Substitutions in a minibinder against D-aminoacyl-tRNA deacylase

The target was D-aminoacyl-tRNA deacylase from Staphylococcus aureus.

Target sequence: MKVVVQRVKEASVTNDTLNNQIKKGYCLLVGIGQNSTEQDADVIAKKIANARLFEDDNNKLNFNIQQMNGEILSVSQFTLYADVKKGNRPGFSNSKNPDQAVKIYEYFNDALRAYGLTVKTGEFGTHMNVSINNDGPVTIIYESQDGKIQ

Starting binder sequence: GDYAAMFAAVRAFLKAYLEFLAEFYEAVRNGDEPGYVEERSKKIETKYTVNGKEATEIFNAEFRGRKNSGDDDDDFDEEIQSFRDALEENN

All structures and binding effects were computed, and would have to be confirmed by experiment.

1. The first variant changed F to Y at position 7 and Y to K at position 48, and was a far poorer predicted binder than the starting design, which remained the template. F7, in the binder's first helix, had rested against target G33 and Q34, and Y48, in its first strand, against target Y81. The variant could not be placed reliably on the target. Added polarity at either contact may have been responsible.

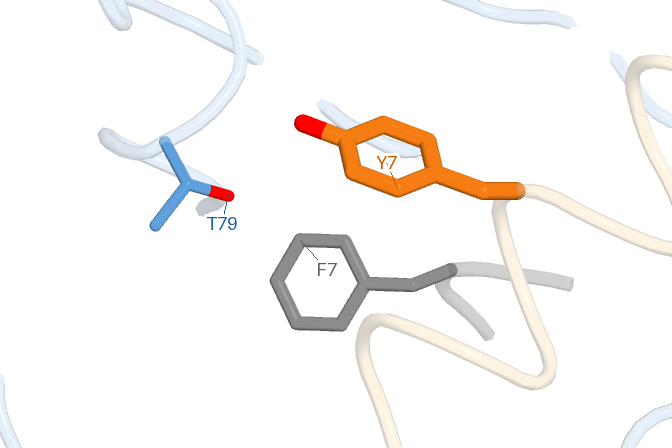
F to Y at position 7 near target T79, with the old binder laid onto the new pose (old side chain gray, new orange, target residues blue). The close-ups each come from a single predicted structure, whose polar contacts are dashed; the description keeps to bonds found in a majority of the models.

2. Combining E to F at position 57 with E to Y at position 79 left predicted binding about the same, and neither was kept. In the binder's second strand, F57 gave up a hydrogen bond to the target's A82 backbone but extended its contact from target L80 to V75, F124, M128 and V130. In the second helix, Y79 lay against target V138 and T139. The binder also shifted, loosening its contact with target G33, N97 and P98, which may have offset the new packing.

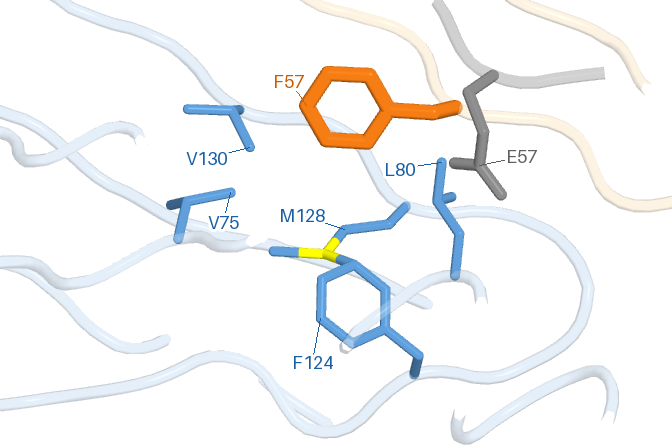
E to F at position 57 among target V75, L80, F124, M128 and V130, with the old binder superimposed.

3. Alone, E to Y at position 79 was predicted to boost binding slightly, and this variant became the template. The glutamate's hydrogen bond to the target's T139 backbone gave way to contact with target V138, a nonpolar neighbor that plausibly suited an aromatic ring. Binder Y25 also settled against target T139, although binder F76 left target P137.

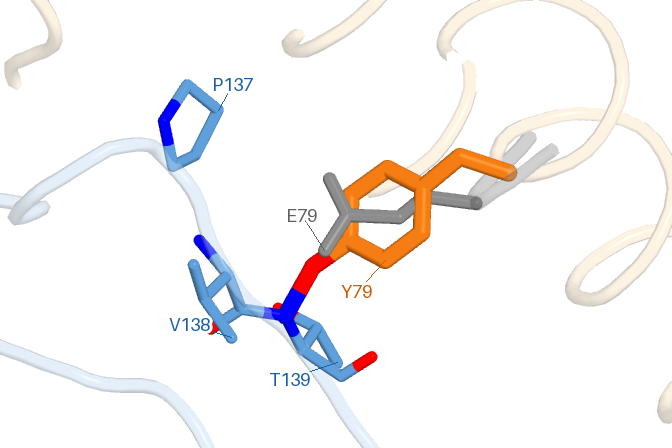
E to Y at position 79 beside target P137, V138 and T139.

4. The modelled interaction got weaker with Y to W at position 3, so the template stood. This first-helix tyrosine had touched target S95 and P98. Tryptophan retained both, reached target Y81 and N97, and hydrogen-bonded to S95. However, binder M6 lost target P98, suggesting that the larger ring was accommodated at a neighbor's expense.

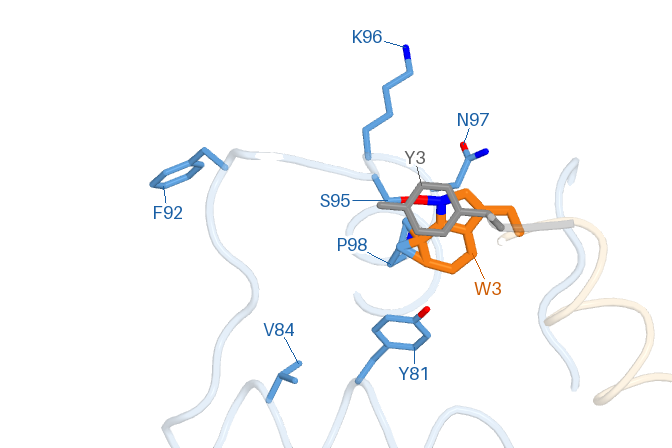
Y to W at position 3, with target residues including Y81, S95, N97 and P98.

5. Together, A to L at position 9 and F to E at position 59 were predicted to be severely damaging and were discarded. A9, in the first helix, had made no lasting target contact, whereas F59, in the second strand, had covered target V75, M128 and V130. No dependable binding arrangement emerged. Placing a charge on that hydrophobic patch was the likelier cause, though neither substitution was tested alone.

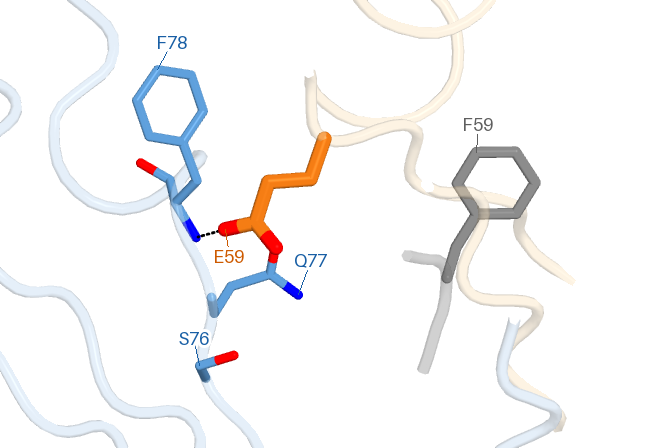
F to E at position 59 with target S76, Q77 and F78, the old binder overlaid on the new pose.

6. The variant with N to M at position 60 underperformed in silico and was dropped. N60 had paired the binder's second strand with target M128 and V130 through backbone hydrogen bonds, while also hydrogen-bonding to target N129. Methionine preserved only the backbone link to V130. A short polar side chain may therefore have helped hold the strands together.

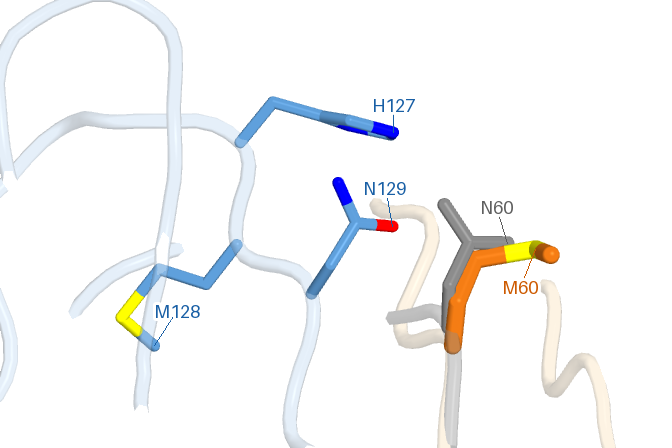
N to M at position 60 alongside target H127, M128 and N129.

7. Changing Y to I at position 3 was predicted to diminish binding, and tyrosine was retained. Isoleucine kept target P98 but lost S95, and the binder moved, drawing its F7 away from target G33 and Q34. Since tryptophan had also fared worse, this site appeared to depend on fit more than on bulk or hydrophobicity.

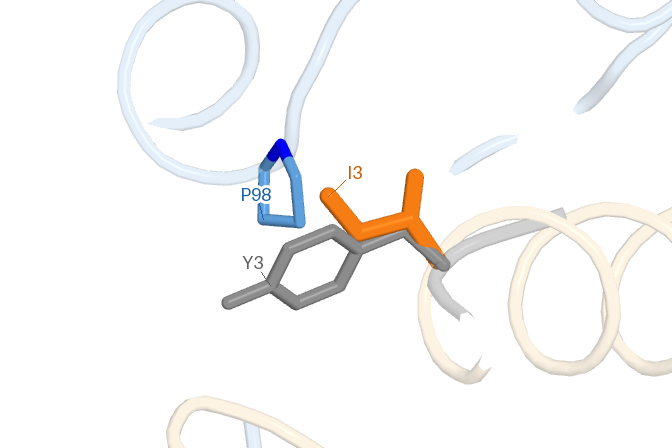
Y to I at position 3 near target P98, with the old binder superimposed.

8. Substituting L to W at position 18 gave a poorer predicted binder, leaving the template unchanged. The first-helix leucine had only grazed target V4 and I141; tryptophan pressed against both and against T139. Elsewhere, binder Y3, Y48 and F63 lost target S95, L80 and Q6, respectively. The bulky ring may have disturbed the wider fit.

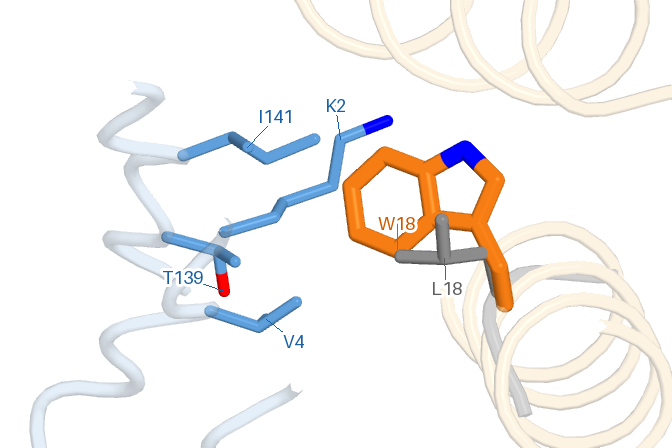
L to W at position 18 facing target K2, V4, T139 and I141.

9. The substitution E to K at position 62 was predicted to be advantageous and joined Y79 in the template. Both residues made the same backbone hydrogen bonds from the second strand to target V130 and I132, so local contacts did not explain the gain. Binder F24 newly met target N134, and the charge reversal may have improved longer-range electrostatics.

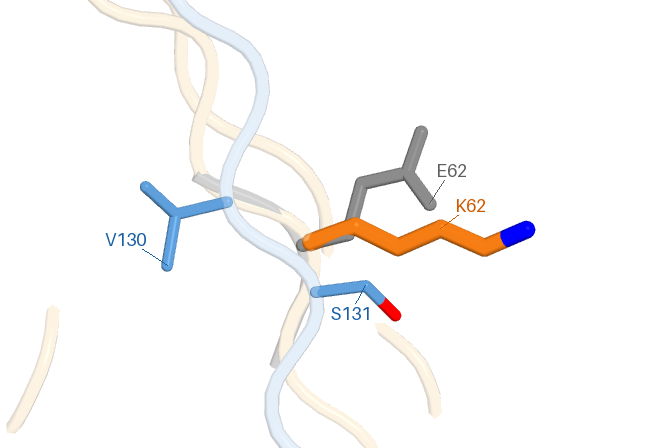
E to K at position 62 beside target V130 and S131.

10. With F to L at position 63, the modelled interaction got weaker, and the variant was set aside. This second-strand phenylalanine had lain against target I132, whereas leucine met target N134. The binder repositioned, and its F7 lost target G33 and Q34. The larger, flat ring probably helped to seat the binder.

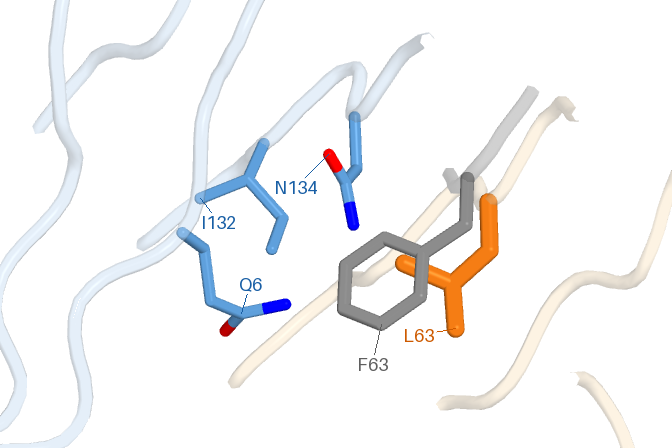
F to L at position 63 with target Q6, I132 and N134, the old binder overlaid on the new pose.

11. Reverting Y to E at position 79 was predicted to be tolerated, with no clear change, and the template kept tyrosine. In this background both residues hydrogen-bonded to the target's T139 backbone, though only tyrosine also packed there. The shared bond may explain the similar outcomes, in keeping with the small size of tyrosine's earlier advantage.

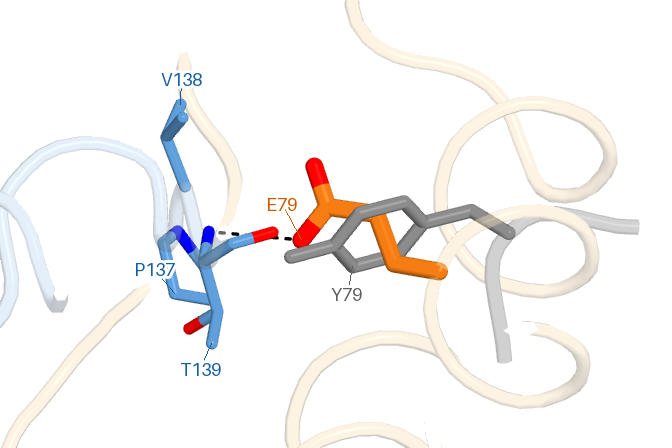
Y to E at position 79 beside target P137, V138 and T139.

12. A variant pairing A to E at position 55 with D to E at position 75 outperformed the template in silico and replaced it. A55, in the second strand, had touched target L80, but E55 made no steady target contact, nor did either residue at position 75 in the second helix. Binder Y25 gained hydrogen bonds to the target backbone at V138 and T139, while binder Y79 lost its bond to T139. The benefit may have been indirect and could not be assigned to either substitution.

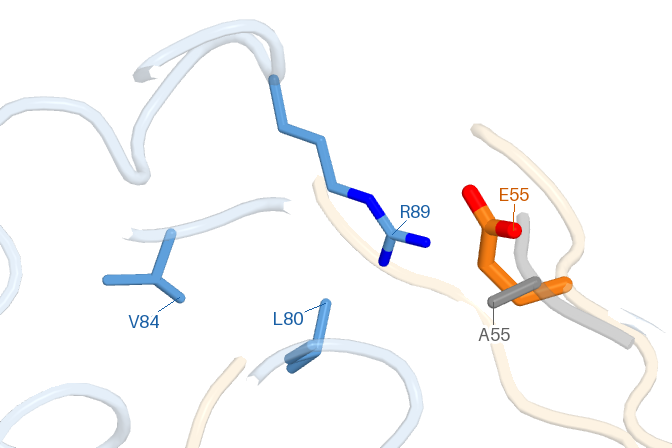
A to E at position 55, shown with target L80, V84 and R89.

13. Predicted binding was essentially unchanged by V to F at position 10, which was not carried forward. The first-helix valine had contacted target F78, and phenylalanine added target G31 and Q77, while binder F59 lost target M128. There seemed to be room for a ring, but no net reward for filling it.

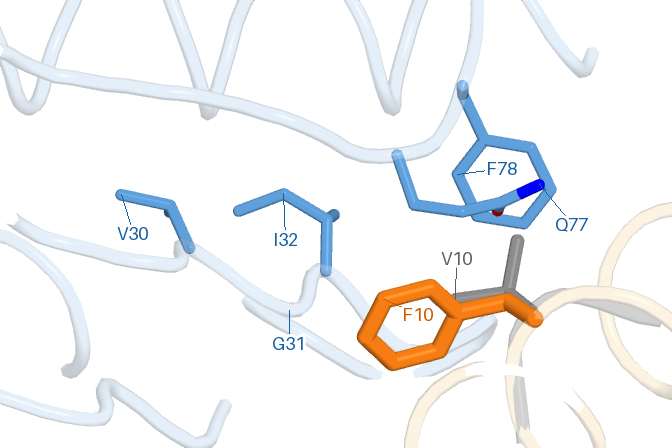
V to F at position 10, with target residues including G31, Q77 and F78.

14. Introducing F to V at position 13 with A to V at position 61 was predicted to diminish binding greatly, and the template stood. In the first helix, F13 had spanned target L29 and Q77, but valine reached only Q77. Position 61, in the second strand, merely brushed target V130 before and after. Losing the ring's cover of L29 was a plausible cause, although an effect of V61 could not be excluded.

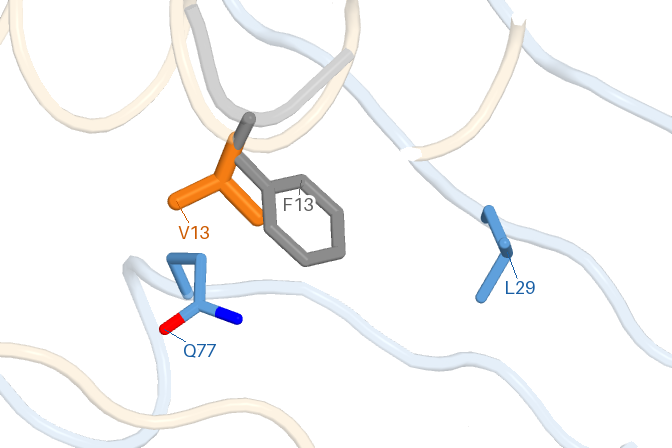
F to V at position 13 near target L29 and Q77.

15. The change of N to D at position 60 was predicted to be tolerated without benefit and was not adopted. Aspartate maintained backbone pairing with target M128 and V130 and stayed against target N129, but its hydrogen bond moved from N129 to target H127. Unlike methionine, it conserved asparagine's size and polar character, which probably sufficed.

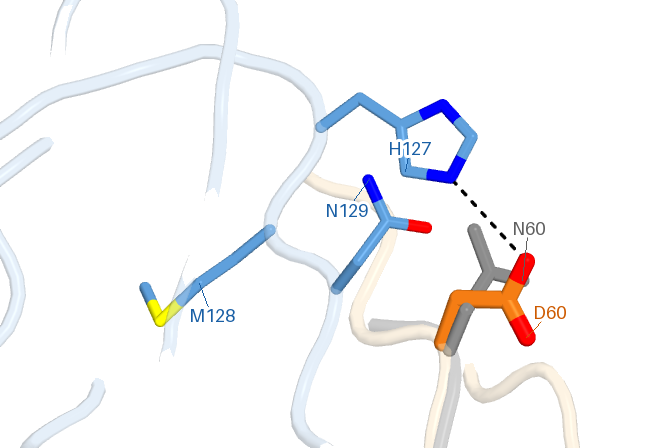
N to D at position 60 alongside target H127, M128 and N129.

The best design was variant 12, a far better predicted binder than the start, with a confidently modelled interface. It carried A to E at position 55, E to K at position 62, D to E at position 75 and E to Y at position 79.

Final binder sequence: GDYAAMFAAVRAFLKAYLEFLAEFYEAVRNGDEPGYVEERSKKIETKYTVNGKEETEIFNAKFRGRKNSGDDDDEFDEYIQSFRDALEENN

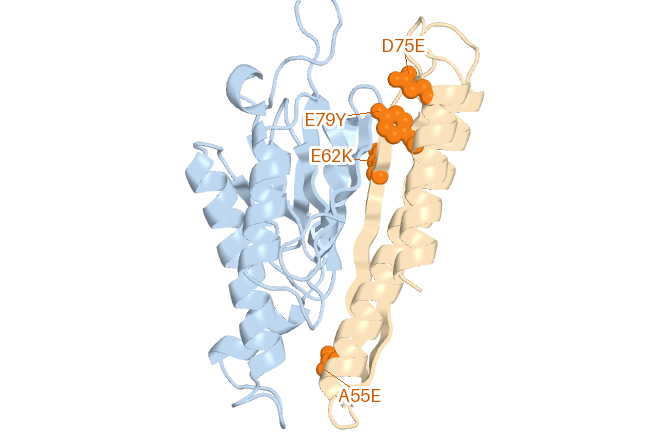
The final complex, with the target pale blue, the binder pale orange and side chains that differ from the start as orange spheres.

Overall, the predictions favored a binder strand, positions 58 to 64, paired with the target backbone from T126 to N134. Along it they favored phenylalanine at 59 and 63 against hydrophobic target M128, V130 and I132, a short polar residue at 60, and lysine over glutamate at 62. In the first helix, the preferred arrangement placed Y3 on target S95 and P98, F7 on target G33 and Q34, and F13 on target L29, with binder Y17 and Y25 hydrogen-bonding to target Q6 and T139, respectively. Support for F7, F13 and F59 came from paired substitutions, as did that for glutamates at 55 and 75. Second-helix aromatics at 76, 79 and 83 covered target P137 to T139 and I141, although glutamate served about as well at 79. The predictions argued against charging hydrophobic contacts, shrinking the aromatics at 3, 13 or 63, and placing tryptophan at 3 or 18, where more local contact came with a weaker modelled interaction.